Reading side-chain changes in an antibody against a DNA repair methyltransferase

The target is methylated-DNA--protein-cysteine methyltransferase: MDEFENEPTKEQKIWQVVAAIPPGNVASYGQVAAMAGLGRQARFVGQALGKLPAGHSIPWHRVLRSNGQIAFPEGTETRQLQTEKLRLEGVEVNKGKVSMKRFQWQP

The starting antibody Fv, numbered sequentially along each chain, is: VH: QVQLQQSGPRLVRPSQTLSLTCAISGDSVTYPMKRWSWIRQSPSRGLEWLGRTHFRSSWSDDYAVSVKSRITVNPDTSRNQFTLQLNSVTPEDTALYYCARGRINPETNSVVFDYWGQGTLVTVSS VL: QSALTQPASVSGSPGQSITISCTGTSSDIRSFDDVSWYQQHPDKAPKVLLYEVDVRASGVSSRFSGSKSGNTASLTISGLQAEDQADYHCSSYTTSNKYVFGGGTKLTVL

A model of the two together, with the target as the first chain:
Amino acid sequence: MDEFENEPTKEQKIWQVVAAIPPGNVASYGQVAAMAGLGRQARFVGQALGKLPAGHSIPWHRVLRSNGQIAFPEGTETRQLQTEKLRLEGVEVNKGKVSMKRFQWQP
Amino acid sequence: QVQLQQSGPRLVRPSQTLSLTCAISGDSVTYPMKRWSWIRQSPSRGLEWLGRTHFRSSWSDDYAVSVKSRITVNPDTSRNQFTLQLNSVTPEDTALYYCARGRINPETNSVVFDYWGQGTLVTVSS
Amino acid sequence: QSALTQPASVSGSPGQSITISCTGTSSDIRSFDDVSWYQQHPDKAPKVLLYEVDVRASGVSSRFSGSKSGNTASLTISGLQAEDQADYHCSSYTTSNKYVFGGGTKLTVL
């Protein structure tokens, strides 16, 4: 009967929050950290997204900076990929920026 | 657990192409938050980053300036591995070659090389 | 000329604390918030100790700590042990999106 002490790691808490972001919505790194119970430690969210295991389906592309900016540098392949994935879900992206007013996830 | 296993020749003659392979287990070569790199080490140059994988097409910033005219680093998704090809080698290319996983924090754009292959000592000599 | 400068060698006795510096030129280094540190024993591959200045990699002892001030990052090893005798490398990202390593520091434990 004992469920026991297998508490999720910081990474697992973060991955669970990110997995819950619906298509067409975005969240900031700080929002994800807060929802995972980790305060405002946005860099831990980025670390966790970098650690995703092979074969995951976690929608890392839905996580942005708080001002709506895609964090990857302009001109990088990964910024292009994130932009494409967001646009396929109906999220407008202009010069790497998303309107948080229009698209931020409000669970 | 992630492991990187290197293979390739240990002796290459000047003007030939040095080719090395790094096989990955426990992870995927094509995940965008991970860029897989080749890094070499010699007494005269220390550790020297050479280049990293792409997932669609390579960009000029994927390779070190010192080798970019001669280097190709390609992922191979079907075998879950990546390769180094370094053309027109000279004795200056003699070094211990490592492959490594470059894990990216997308929030900060920082990179850490958190897993390394065993190393391959390549001698360029006639 | 490396964009990251480390002392060639440092030494210390068991139980002491030592610090290894890594200094970057401001024009070549995008930000000193991304410095990593690697330990390398003879005939072994490098092993990451710290990344993002002060984050310890999994399984790394709390005796290893990192900091930065201006253009200088520091690795501090407290409670020095014989097993800490190794080469130590810093690394950072450049303004052209490439990666560089410092020249390395040989730590001798006397």

All structures and binding effects here are computed, and none is measured.

Problem. Heavy-chain E107, in CDR-H3, rests against target Y29 and A42, and its backbone hydrogen-bonds to target R65. What would you expect from E107L?

Solution. Expect stronger binding, probably. Leucine keeps those contacts and also packs against R65. A medium-sized nonpolar side chain seems to suit this patch better than a carboxylate, which is costly to shield from water. This variant becomes the parent, the design on which further changes are made and judged.

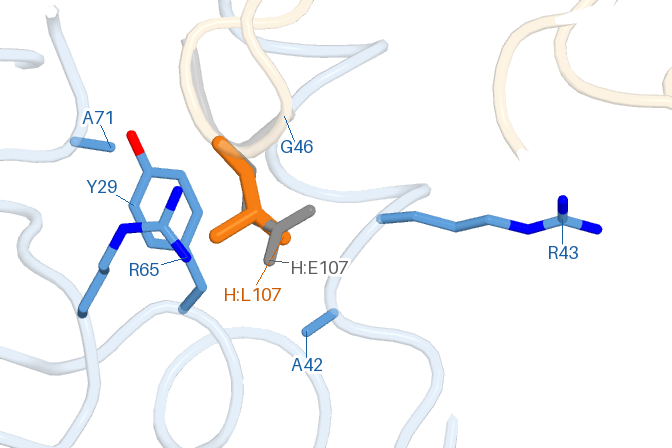
Heavy-chain E107L near target Y29, A42 and R65, with the old side chain gray, the new one orange and target residues blue. These views use one predicted model apiece and draw its polar contacts as dashes; the text goes by what most predictions agree on, which may be fewer bonds.

Problem. Heavy-chain K34, in CDR-H1, hydrogen-bonds to the backbone of target L52. Could K34D weaken the interaction?

Solution. Yes, it is predicted to weaken it greatly, and the variant cannot be placed reliably on the target. Lysine can donate a hydrogen bond to a backbone carbonyl, whereas the short, negative aspartate cannot and may be repelled. K34 stays.

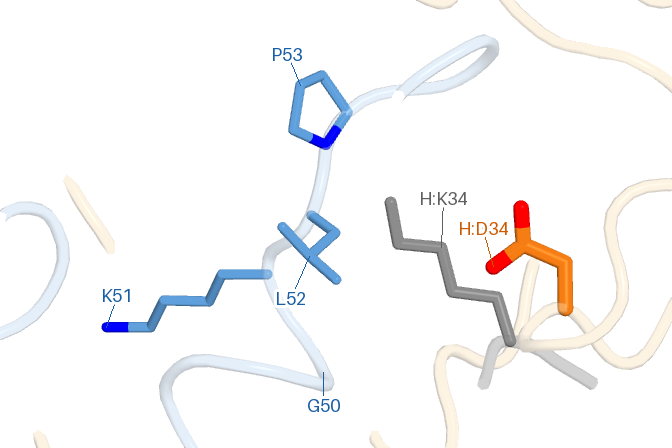
Heavy-chain K34D beside target G50, K51, L52 and P53.

Problem. Heavy-chain S57, in CDR-H2, only grazes target E77. What's the likely effect of S57T?

Solution. Likely no real change in predicted binding. Threonine brushes E77 just as lightly, so its extra methyl group presumably has little to gain or disturb. The parent keeps serine.

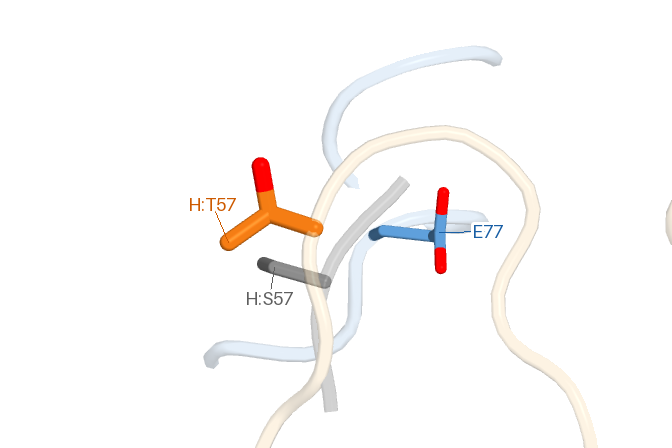
Heavy-chain S57T beside target E77.

Problem. Heavy-chain D27, in CDR-H1, makes marginal contact with target A54. State whether D27Y is favourable or unfavourable for binding.

Solution. Unfavourable, by prediction. Tyrosine lies against target P53 and A54 and hydrogen-bonds to the L52 backbone. Heavy-chain K34 gains a bond to the backbone of target G50, while heavy-chain M33 loses its packing there. The loop may shift at some cost, but the contacts do not clearly explain the result. D27 stays.

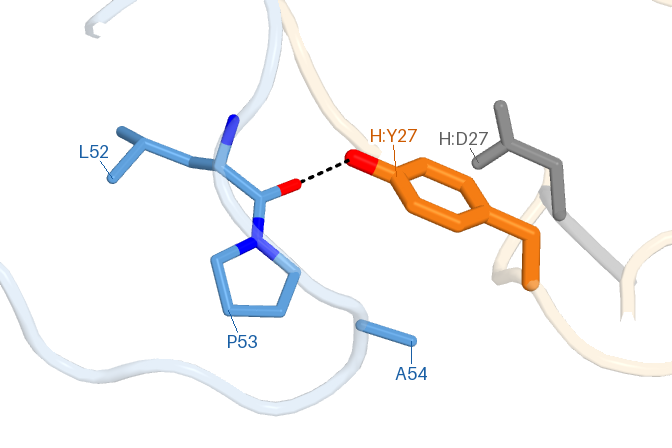
Heavy-chain D27Y with target L52, P53 and A54.

Problem. Heavy-chain M33, in CDR-H1, nestles against target G50, W60 and F72. What would you expect from M33D?

Solution. Expect much weaker binding. No dependable bound arrangement emerges. Flexible, nonpolar methionine suits aromatic neighbours, and burying a charge among them probably costs hydration with nothing in return. The change is dropped.

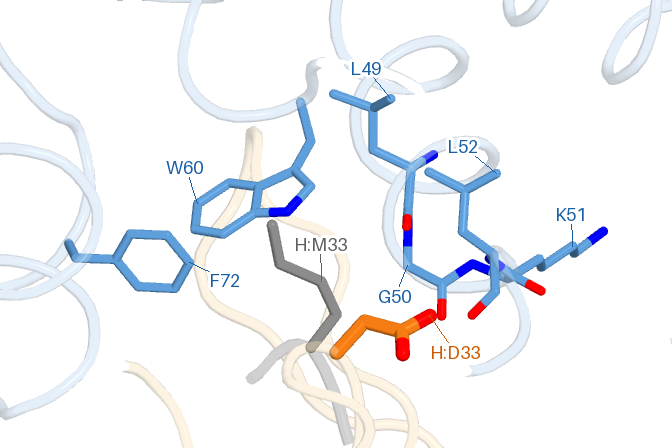
Heavy-chain M33D, overlaid on the parent's pose, near target G50, W60 and F72.

Problem. Heavy-chain L107 touches target Y29, A42 and R65, with a hydrogen bond from its backbone to R65. Could L107A weaken the interaction?

Solution. Yes, the modelled binding is weaker. Alanine retains only the Y29 contact, although heavy-chain P106 now touches that ring too. A methyl group is probably too small to cover the patch, so leucine remains.

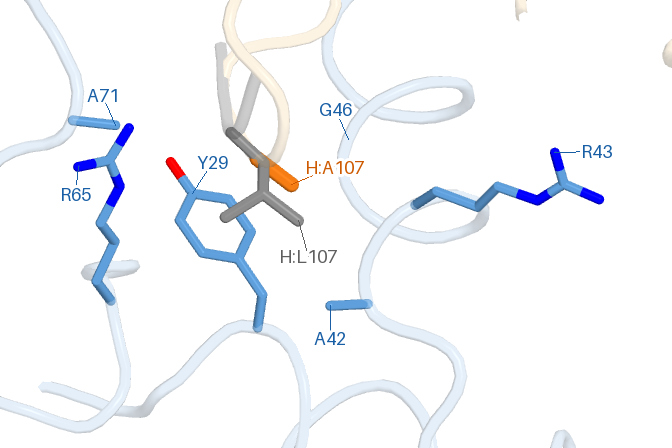
Heavy-chain L107A facing target Y29, A42 and R65.

Problem. Heavy-chain R56, in CDR-H2, forms a salt bridge with target E84. It also leans on target E77 and bonds to it through its own backbone. What's the likely effect of R56D?

Solution. Likely a large loss in predicted binding. Aspartate contacts target E77, T78 and L81 and hydrogen-bonds to T78, but the salt bridge disappears, as do the backbone bonds from heavy-chain positions 55 and 56 to E77. New contacts from heavy-chain Y31 and S60 do not make up for this. An acid is probably unwelcome near two target glutamates, and R56 stays.

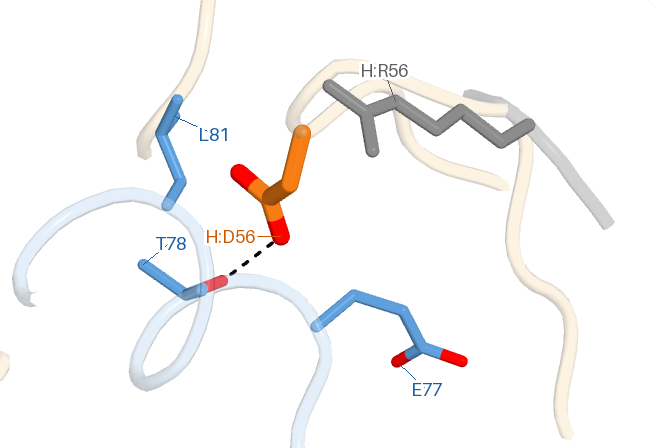
Heavy-chain R56D near target E77, T78 and L81, with the parent overlaid on the variant's pose.

Problem. Heavy-chain Y31, in CDR-H1, lies against target L52 and H56 and hydrogen-bonds to H56 and the L49 backbone. State whether Y31N is favourable or unfavourable.

Solution. Favourable, as computed. Asparagine trades those contacts for a hydrogen bond to the backbone of target L52. Nearby, heavy-chain M33 gains packing with target L49, heavy-chain K34 bonds to the target G50 backbone, and heavy-chain R35 bonds to target T78. A smaller polar residue may let the whole loop settle more snugly. E107L/Y31N becomes the parent.

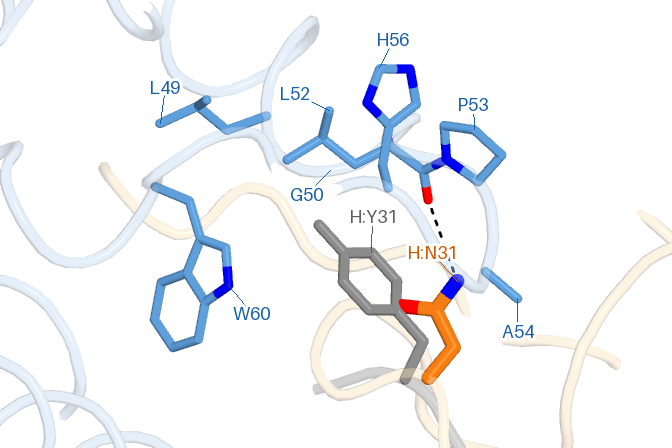
Heavy-chain Y31N among target L49, L52 and H56.

Problem. Heavy-chain R35, in CDR-H1, now hydrogen-bonds to target T78. What would you expect from R35V?

Solution. Expect far weaker binding. Valine makes no lasting target contact. In CDR-H2, heavy-chain F55 also loses its backbone bond to target E77, and heavy-chain W59 loses touch with target G75. Arginine may therefore both reach the target and support the neighbouring loop. It is retained.

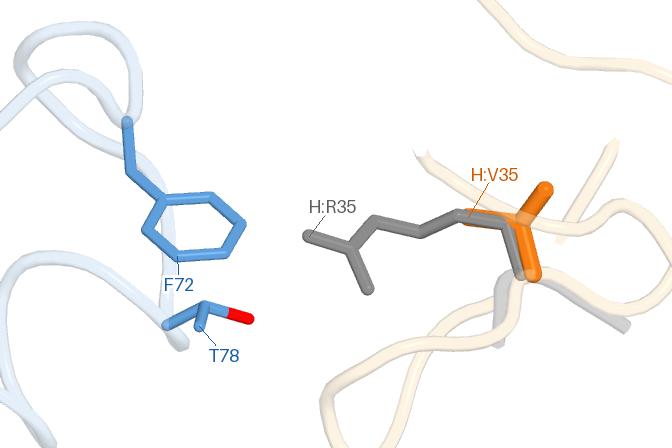
Heavy-chain R35V with target F72 and T78.

Problem. Heavy-chain N31 hydrogen-bonds to the backbone of target L52. Could N31I weaken the interaction?

Solution. Yes, weaker binding is predicted. Isoleucine touches target A54, but the hydrogen bond is gone. Heavy-chain M33 and I104 also lose their packing with target L49 and F72, respectively. Being smaller than tyrosine is apparently only part of asparagine's advantage, since its polar amide seems to matter too. N31 stays.

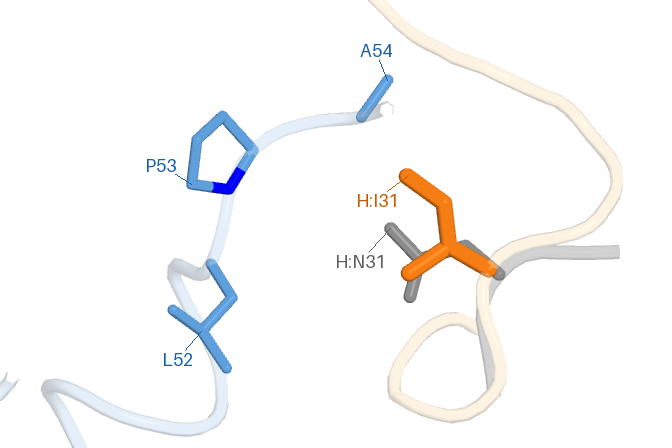
Heavy-chain N31I beside target L52, P53 and A54.

Problem. Heavy-chain N105, in CDR-H3, sits against G46 in a target helix. What's the likely effect of N105T?

Solution. Likely a large loss in computed binding, with the antibody's placement left uncertain. The modest original contact does not explain so large an effect. Threonine branches close to the backbone and might crowd the helix or distort the loop. The parent is unchanged.

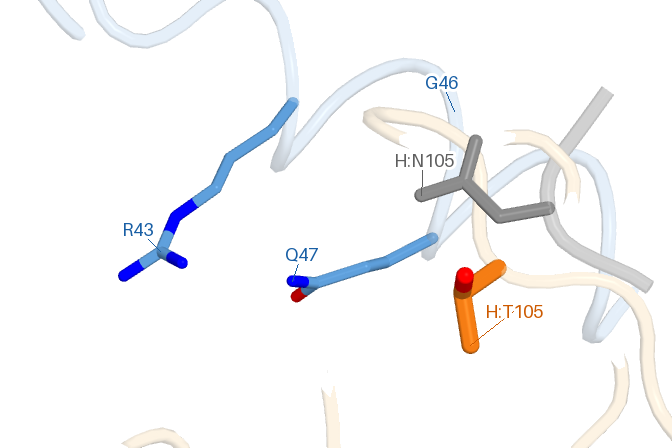
Heavy-chain N105T, overlaid on the parent's pose, near target R43, G46 and Q47.

Problem. Heavy-chain L107 still lies against target Y29, A42 and R65, its backbone bonded to R65. State whether L107F is favourable or unfavourable.

Solution. Strongly unfavourable in the prediction, which yields no trustworthy complex. The rigid ring is probably too bulky. Taken with glutamate and alanine, this suggests a nonpolar site of limited size, and leucine is kept.

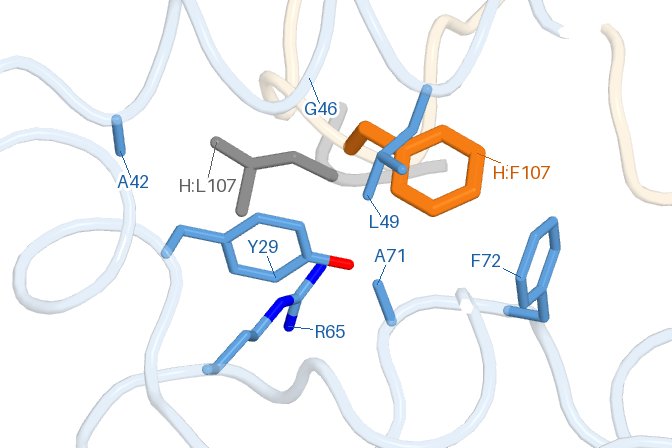
Heavy-chain L107F amid target Y29, A42, R65 and F72.

Problem. Heavy-chain M33 now contacts target L49, G50, W60 and F72. What would you expect from M33Y?

Solution. Expect much weaker binding. Tyrosine touches the same residues, and heavy-chain P32, N105 and P106 even add contacts. However, heavy-chain R35 and F55 lose their hydrogen bonds to target T78 and E77, and heavy-chain I104 parts from target F72. The ring may fit only by displacing its surroundings, where methionine can bend to the space. M33 stays.

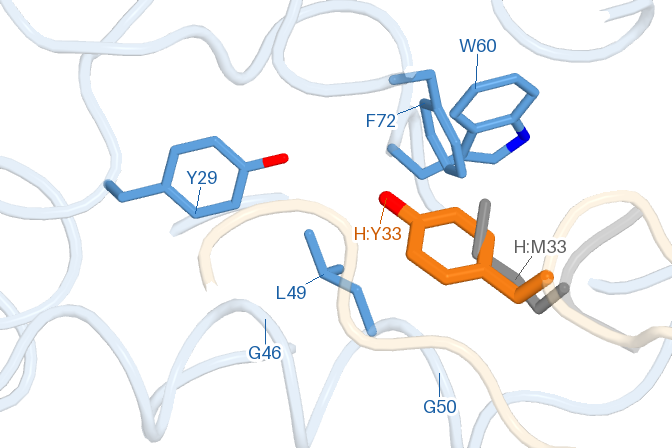
Heavy-chain M33Y with target L49, G50, W60 and F72.

Problem. Heavy-chain W59, in CDR-H2, rests on target G75 and T76. Could W59T weaken the interaction?

Solution. Unlikely; it is predicted to strengthen it. Threonine has no persistent contact with the target, so contacts do not account for the gain. Perhaps the bulky tryptophan hinders the seating of its loop. The change is carried forward.

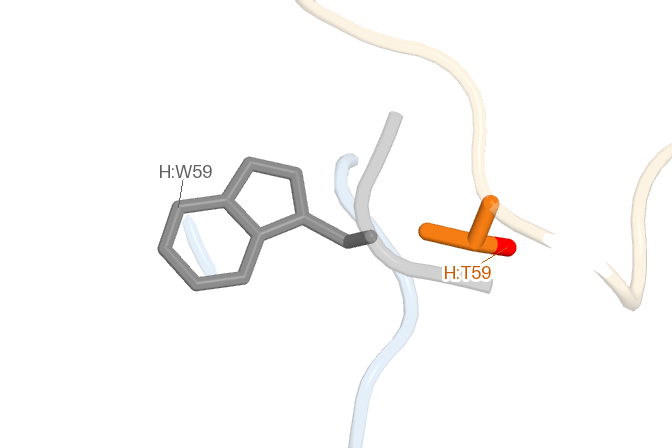
Heavy-chain W59T, with the parent overlaid on the variant's pose.

The best design overall carries heavy-chain Y31N/W59T/E107L. Its interface is modelled with confidence, and its predicted binding is far better than that of the starting antibody.

Its sequence is: VH: QVQLQQSGPRLVRPSQTLSLTCAISGDSVTNPMKRWSWIRQSPSRGLEWLGRTHFRSSTSDDYAVSVKSRITVNPDTSRNQFTLQLNSVTPEDTALYYCARGRINPLTNSVVFDYWGQGTLVTVSS VL: QSALTQPASVSGSPGQSITISCTGTSSDIRSFDDVSWYQQHPDKAPKVLLYEVDVRASGVSSRFSGSKSGNTASLTISGLQAEDQADYHCSSYTTSNKYVFGGGTKLTVL

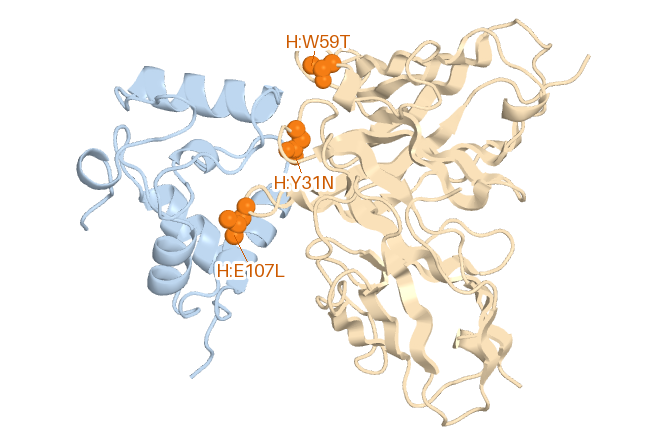
The whole final complex, with the target pale blue, the antibody pale orange and side chains that differ from the start as orange spheres.

Against this target, the predictions favour an interface carried mainly by the heavy-chain loops, with nonpolar side chains matched to the available space. Heavy-chain position 107 does best with leucine against target Y29, A42 and R65, and heavy-chain position 33 with flexible methionine against target L49, W60 and F72. Light-chain Y51, E52 and N97 also touch the target, though no variant tests them.

Around that packing, the predictions favour hydrogen-bond donors: heavy-chain N31 and K34 for the target backbone around L52, heavy-chain R35 for target T78, and positively charged heavy-chain R56 for target E84. Elsewhere on the heavy chain, they prefer asparagine to threonine at 105 and threonine to tryptophan at 59, while 57 accepts serine or threonine.

The heavy-chain choices they disfavour are acids at 33, 34, 56 and 107, aromatic rings at 27, 31, 33 and 107, alanine at 107, and branched nonpolar residues in place of the donors at 31 and 35. A side chain that adds contacts of its own can still lower predicted binding, so judge each change together with what its neighbours gain and lose.